Engineer: The target is thioredoxin from Eubacteriales, a small redox protein. The site spans helices and neighbouring strands, and the binder is an antibody Fv, numbered sequentially along its heavy chain (HC) and light chain (LC).

Target: MKISVTAKNYPQEVLHSEISVLVEFFAAWCAKCAMMESVVDELSEGYDGKVKICQIDIDKNKALAAEFGVGIVPTFVLFKKGKPVSAAGGILSRKVLEDMIKE

Starting design: VH: EVQLVESGGGLVQPGGSLRLSCAASGFTFGNFFMNWVRQAPGKGLEWVGQIESFYRESTTHYAESVKGRFTISRDDSKNSLYLQMNSLKTEDTAVYYCARQPGIYGPLDYWGQGTTVTVSS VL: DIVMTQTPLSLSVTPGQPASISCKSSQSLLNIFGKTSLNWVLQKPGQSPQRLIYEVSNRASGVPDRFSGSGSGTDFTLKISRVEAEDVGVYYCMQSLSLITFGQGTKLEIK

Predicted complex (target, then binder):
């Protein structure tokens, strides 16, 4: 299940998560983000309970996006114990995202 | 325009306490990491500590030389950063600067004018 | 902790001549986003520190183009192509990958 994240729920969903969190930084205008939607949906179902899948709209959460230096969309960031540990941007295959999760 | 103004410096005896303030304006204060940096007379810059943004629950970090004696806090509703200094030592004598940091990897992009702390008997 | 080492610690330069300052970190400053968290700060006489260069080579607003930064990994350089009287002060390199650490500073003087 994908979780929409804003400043209000970011501590609960990302900082304090007991499991790894894959965060997609996206924008509504982003065609590449739309192309990734089905891959992200599949990951959220396949990794339910193992990895938390979160999405942050960069236009609605500009300060939060800027805090991590997100310069392009989509950008995927893996968090462990509230700390960003890896990142990759652009259109990514399911395999690349799964390798990122397993690292 | 971004402005940072430190205050609260002064003369204090060893073992004493002092509270510094940094008044911020021209930006959304809670969105930024904030740092204290000091400079002893004739010496280089020394990082004192950091407080993270609102999103990071304002988590604090300290240089080993001040850990347990200094406490950083922020009041985002007042756009203010604080440094509580306890058990002061002569080696804490310095100009203390507050500095803004845009996110976890960002530079110290704006600095205040500094406030002078003198710890002397 | 990441240690930042500057050389030289003092530099005396004839006006119009170039200057070069080296900064070495005890480990790589590359972050997970592919950016290098190495910055330069200038403190002019009697003033508070001011931003100069961020992410190795990006000049802060208002910094003249005679200032340039370069380097990668653990080795970084600040260059001034033609030193002017207003460039006097102490130059610090600074890492922001893991908290904040400063180099010792390099004092630039005009001879």

What are the comparisons based on?

Analyst: All structures are modelled, and all outcomes are predicted by scoring them, not measured. Each candidate is compared with the baseline, the best design so far.

Engineer: HC E57, in CDR-H2, lies against target P11, L15 and H16 and hydrogen-bonds to that histidine. What does HC E57→G do?

Analyst: It scores far below the baseline. The antibody cannot be placed reliably, so there are no new contacts to read. The starting interface may depend on the side chain that glycine removes.

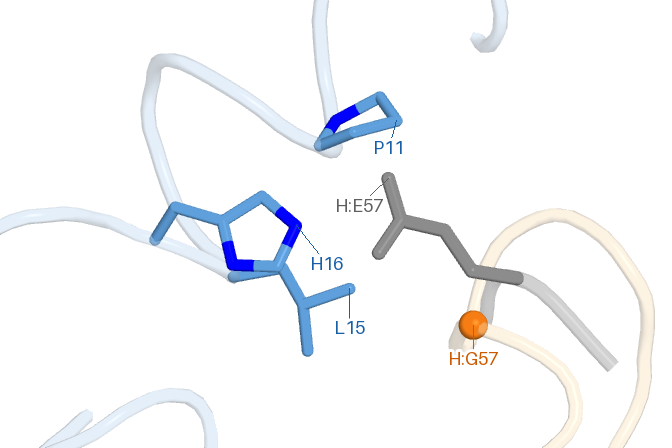
HC E57→G is shown with the old side chain in gray, the new residue in orange, and target P11, L15 and H16 in blue. In every panel, a dashed line is a polar contact in that particular model; some don't hold up in repeat predictions, and the text doesn't count them.

Engineer: What about HC E57→W, putting a large aromatic beside the same residues?

Analyst: Predicted affinity is much lower, again with an uncertain pose. Bulk apparently cannot stand in for the flexible, polar glutamate.

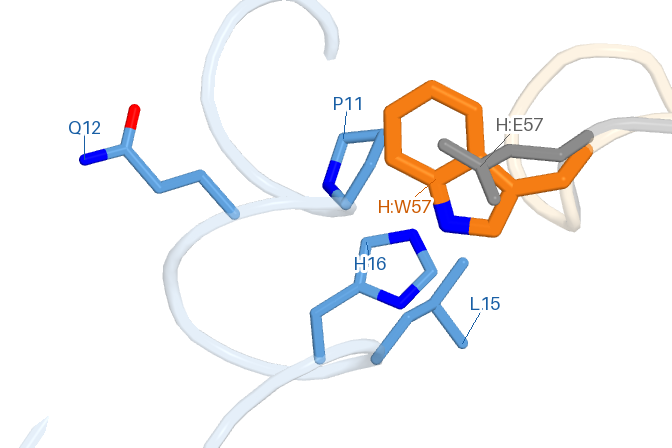
HC E57→W is overlaid on the baseline pose near target P11, Q12, L15 and H16.

Engineer: HC Y55, in the same loop, rests on target Y10, A63 and L64. How does HC Y55→G fare?

Analyst: It is far inferior by the score, and no dependable complex emerges. Removing the ring probably uncovers this largely nonpolar helical patch and loosens the loop.

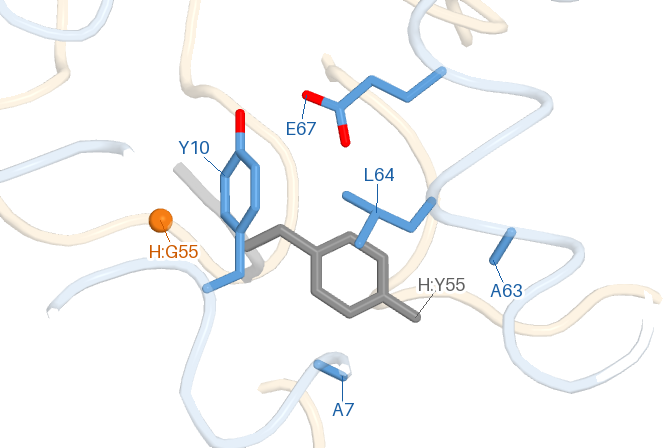
HC Y55→G is overlaid on the baseline pose near target A7, Y10, A63, L64 and E67.

Engineer: And HC Y55→F + HC E57→I, making the contacts with both patches more hydrophobic?

Analyst: The pair scores far below the baseline. Its placement is unresolved, and this candidate alone cannot separate the two mutations.

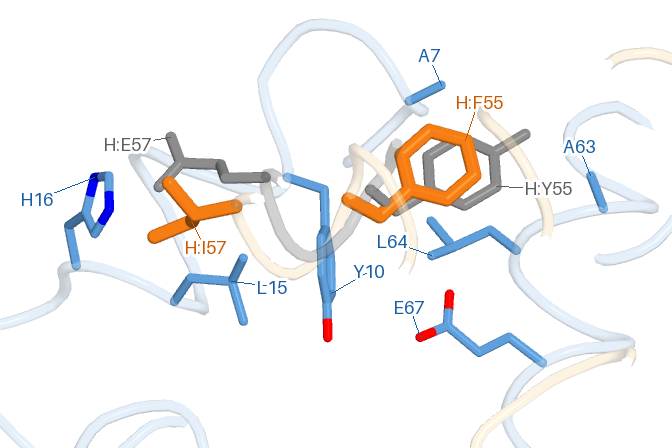
HC Y55→F + HC E57→I appears with target A7, Y10, L15, H16, A63, L64 and E67.

Engineer: HC N31, in CDR-H1, touches target A63. HC R56 lies along target E67 and hydrogen-bonds to the backbone of target G82. What of HC N31→G + HC R56→T?

Analyst: That is predicted to weaken binding greatly, with no trustworthy pose. The shorter residues may fail to reach their partners, but either mutation could be responsible.

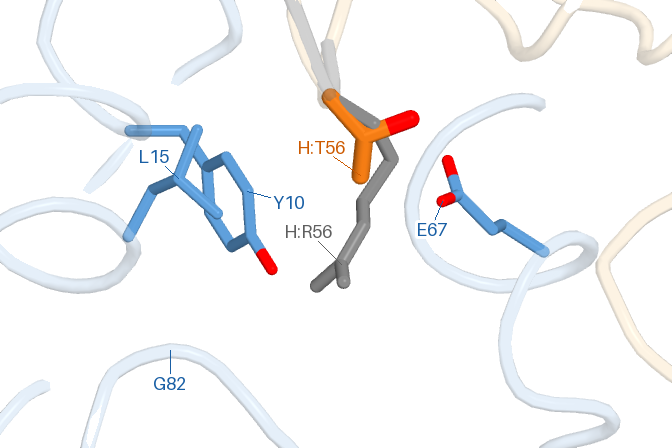
HC R56→T appears with target Y10, L15, E67 and G82.

Engineer: HC E57→L offers target P11, L15 and H16 a nonpolar neighbour of roughly glutamate's size. What happens?

Analyst: It scores far lower, and the binding mode is unclear. Matching the size seems insufficient, even next to the target's leucine. The starting design remains the baseline.

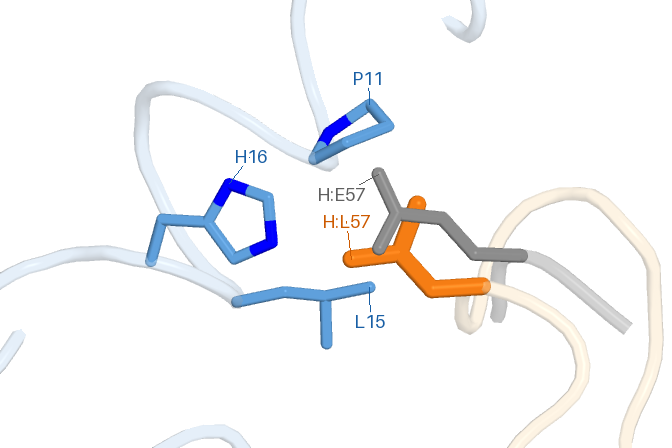
HC E57→L appears with target P11, L15 and H16.

Engineer: And HC Y55→F alone, taking the hydroxyl off the ring that meets target Y10, A63 and L64?

Analyst: It is superior by the score and becomes the baseline. The ring now meets target A7, A63 and L64, nonpolar residues that plausibly prefer it without a hydroxyl. This also points to HC E57→I as the liability in the earlier pair.

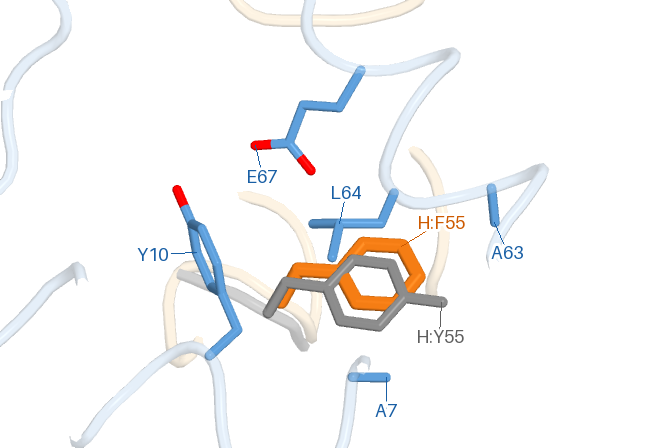
HC Y55→F appears with target A7, Y10, A63, L64 and E67.

Engineer: HC F55→K + LC F33→V replaces that ring and a CDR-L1 ring seated on target F68, V77 and A87. What is the result?

Analyst: Predicted affinity is much lower, and the complex has no settled arrangement. Lysine brings charge to a nonpolar patch and valine has less reach, so either or both could hurt.

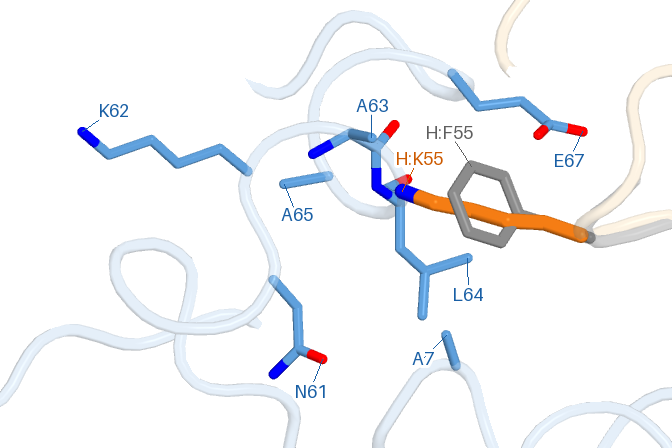
HC F55→K is overlaid on the baseline pose near target A7, A63, L64, E67 and their neighbours.

Engineer: HC P102, in CDR-H3, has no consistent contact with the target. What does HC P102→Q do?

Analyst: It is predicted to strengthen binding and is carried forward. Glutamine reaches target A66, probably extending the interface along that helix. Releasing proline's backbone constraint might also help.

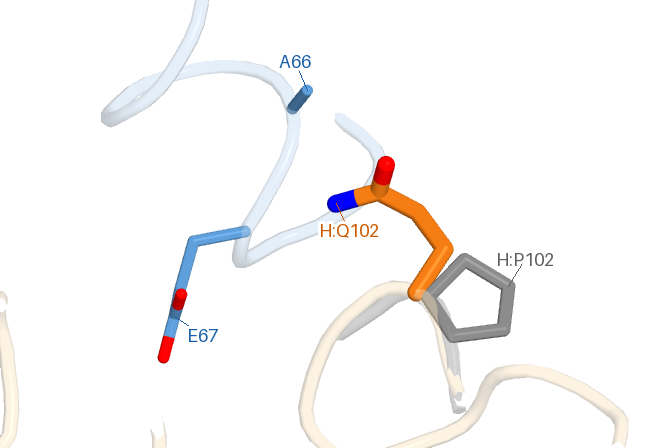
HC P102→Q appears with target A66 and E67.

Engineer: LC I32 lies along the target strand at P84, V85, S86 and A87. How about LC I32→E?

Analyst: It scores far below the baseline. Glutamate keeps only target P84 and V85, although HC E57 picks up target P11 and LC F33 picks up target P84. A carboxylate is likely costly to bury against this mostly nonpolar stretch.

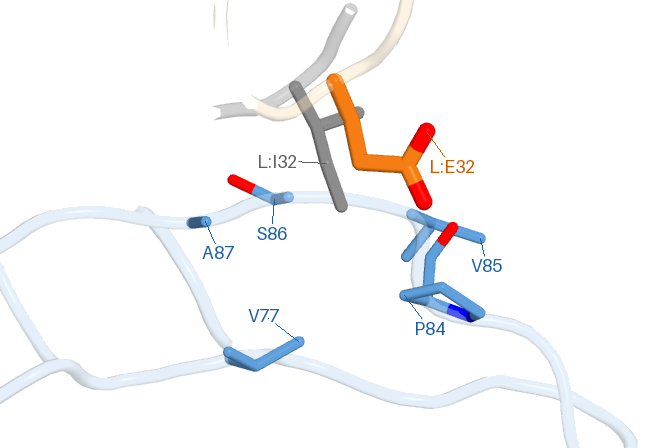
LC I32→E appears with target V77, P84, V85, S86 and A87.

Engineer: In this baseline, HC E57 touches target L15 and H16 and hydrogen-bonds to the latter. What of HC E57→S?

Analyst: It is far inferior by the score. Serine keeps the hydrogen bond but loses the packing, suggesting that the bond alone is not enough in this setting.

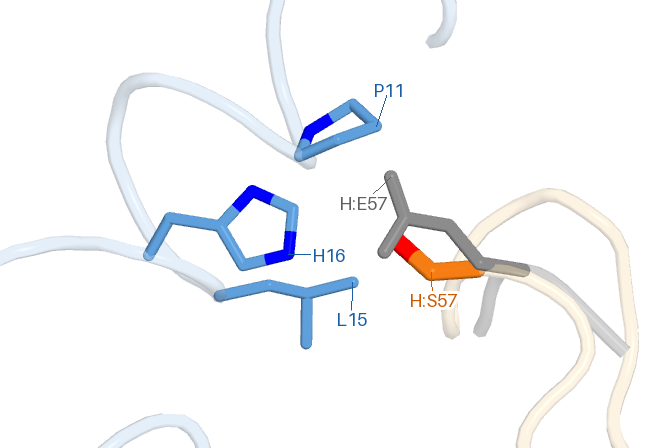
HC E57→S appears with target P11, L15 and H16.

Engineer: HC F33, in CDR-H1, leans on target E67, while LC I32 covers target P84 through A87. How does HC F33→V + LC I32→P compare?

Analyst: Predicted affinity is much lower. Valine only grazes target E67, and proline trades packing against target A87 for a backbone hydrogen bond. HC I104 gains contact and a backbone hydrogen bond with target E67, while HC R56 comes near the like-charged target K83. Repulsion or a poorer strand fit may outweigh the gains, but neither mutation is isolated.

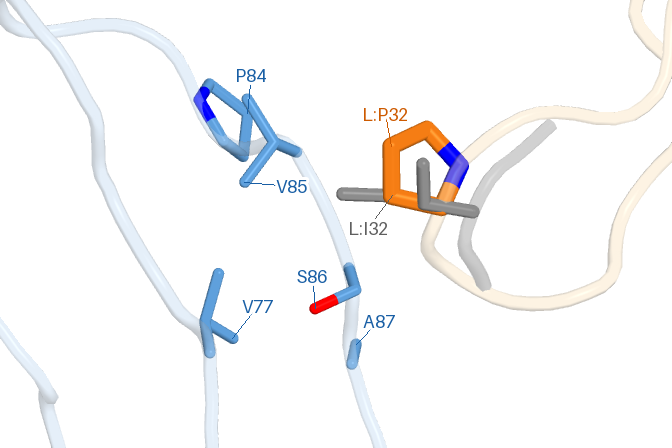
LC I32→P appears with target V77, P84, V85, S86 and A87.

Engineer: What if HC F33→T alone replaces the ring against target E67?

Analyst: It scores above the baseline and is kept. Threonine hardly reaches target E67, but HC I104 forms a backbone-to-backbone hydrogen bond with that residue and settles against it and target F68. HC R56 loses its bond to target G82. A smaller residue seems to let CDR-H3 approach. The valine pair shows a similar shift, which casts suspicion on its LC proline without proving the case.

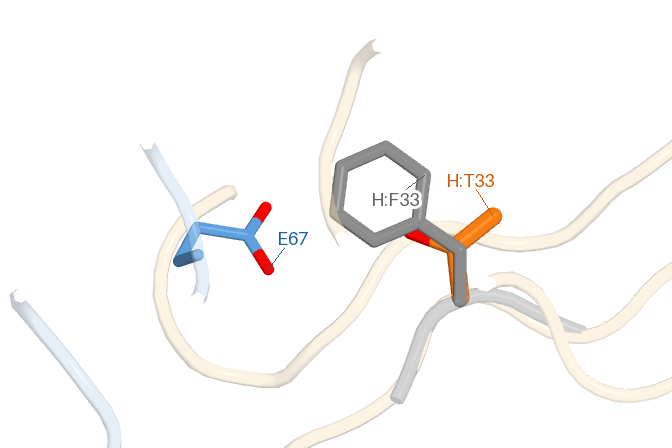
HC F33→T appears with target E67.

Engineer: HC S53 hydrogen-bonds to target E67, and LC F33 now contacts target F68, T75, V77 and A87. What does HC S53→N + LC F33→T give?

Analyst: It is inferior by the score. Asparagine preserves the bond, but threonine merely brushes target F68. HC F54, F55 and E57 gain contacts with target A7, Y10 and P11, respectively. Lost aromatic packing is a plausible cause, though the HC mutation may contribute.

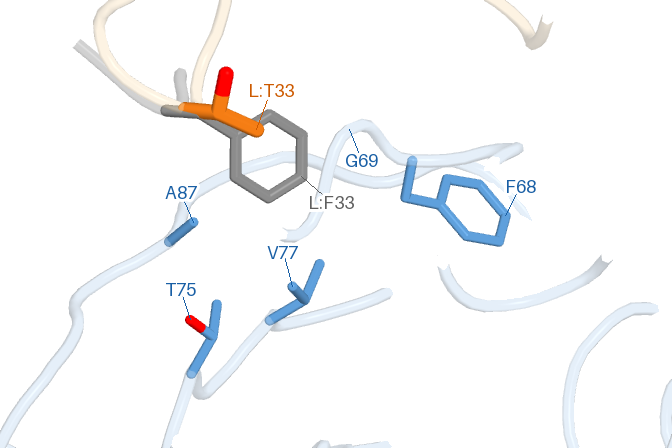
LC F33→T appears with target F68, G69, T75, V77 and A87.

Engineer: HC S53→T + HC F54→I changes that same serine and a ring that just skims target A7. How does it fare?

Analyst: Predicted affinity is higher, and both mutations join the baseline. Threonine gives up the bond and scarcely meets target E67, while isoleucine has no lasting contact. However, HC F55 gains target Y10, and HC R56 hydrogen-bonds to that tyrosine and lies against target E67. The benefit may come from reseating CDR-H2, with neither mutation separately credited.

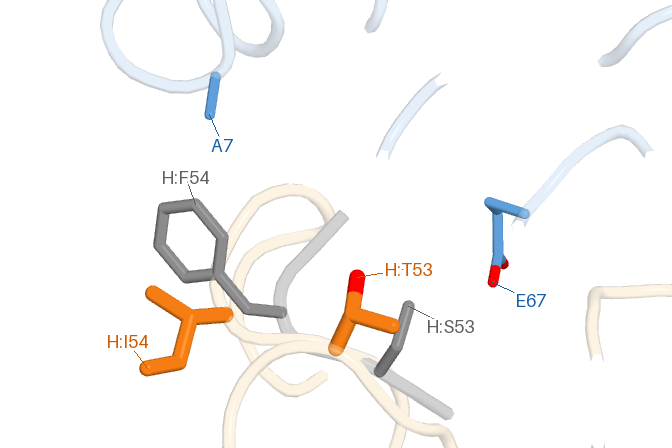
HC S53→T + HC F54→I appears with target A7 and E67.

Engineer: What about LC I32→Y, where isoleucine still covers target P84 through A87?

Analyst: It is predicted to weaken binding. Tyrosine keeps those contacts, adds target F68 and V77, and hydrogen-bonds to the backbones of target F68 and A87. HC I104 gains target P84, while HC R56 loses target E67. These mostly richer contacts do not explain the result.

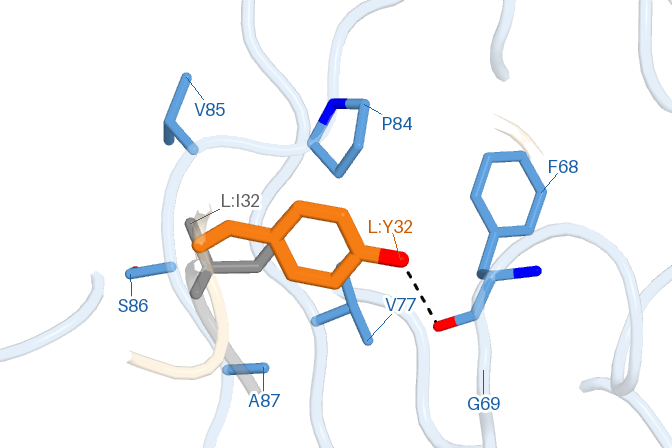
LC I32→Y appears with target F68, G69, V77 and P84 through A87.

Engineer: HC E57 currently meets target P11, L15 and H16, with its bond to the histidine. What does HC E57→G do on this baseline?

Analyst: It scores about the same, so the baseline keeps glutamate. Glycine makes only glancing contact with target L15. Since the same mutation is very costly in the starting design, contacts gained elsewhere may now make this side chain less necessary.

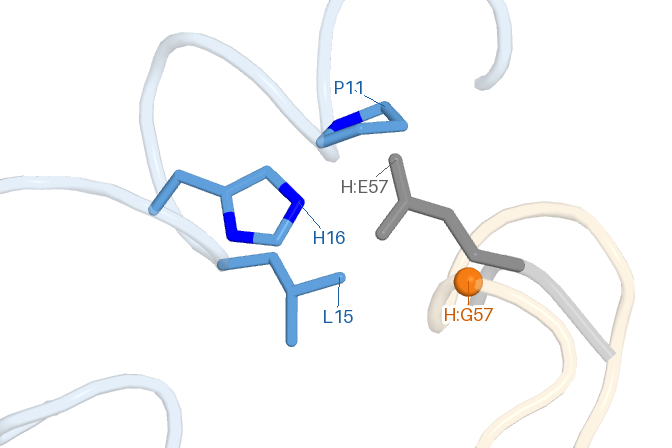
HC E57→G appears with target P11, L15 and H16.

Engineer: Which design is best overall?

Analyst: The one carrying HC F33→T + HC S53→T + HC F54→I + HC Y55→F + HC P102→Q. It scores far above the start, and its interface is confidently predicted.

Final design: VH: EVQLVESGGGLVQPGGSLRLSCAASGFTFGNFTMNWVRQAPGKGLEWVGQIETIFRESTTHYAESVKGRFTISRDDSKNSLYLQMNSLKTEDTAVYYCARQQGIYGPLDYWGQGTTVTVSS VL: DIVMTQTPLSLSVTPGQPASISCKSSQSLLNIFGKTSLNWVLQKPGQSPQRLIYEVSNRASGVPDRFSGSGSGTDFTLKISRVEAEDVGVYYCMQSLSLITFGQGTKLEIK

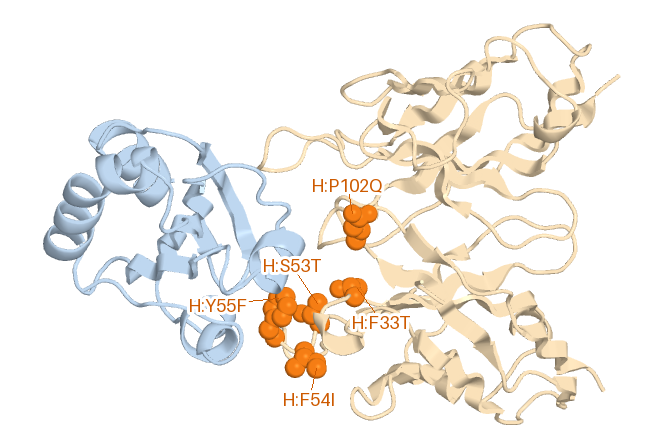
The whole final complex shows the target in pale blue, the binder in pale orange, and side chains that differ from the start as orange spheres.

Engineer: What does this target want from a binder?

Analyst: The predictions favor nonpolar side chains on two patches. On the helices, phenylalanine at HC 55 covers target A7, Y10, A63, L64 and E67, with HC N31 also touching target A63. Toward the strands, LC I32 follows target P84 through A87, and the LC F33 ring covers target F68, V77 and A87.

Around target E67, they favor a close approach by HC I104, with its backbone hydrogen bond, and by HC R56, which also bonds to target Y10. Threonine at HC 33 and the HC T53 and I54 pair seem to support this indirectly. Glutamine is preferred to proline at HC 102, although its contact with target A66 is not evident in the final interface. Glutamate is the safest choice at HC 57, beside target H16, with glycine matching it only in the final setting.

They disfavor removing the HC 55 ring or putting glutamate or tyrosine at LC 32. Charge at HC 55, proline at LC 32, and smaller residues at HC 31, HC 56 or LC 33 also look risky, though that evidence comes only from paired mutations. Extra contacts alone do not guarantee higher predicted affinity.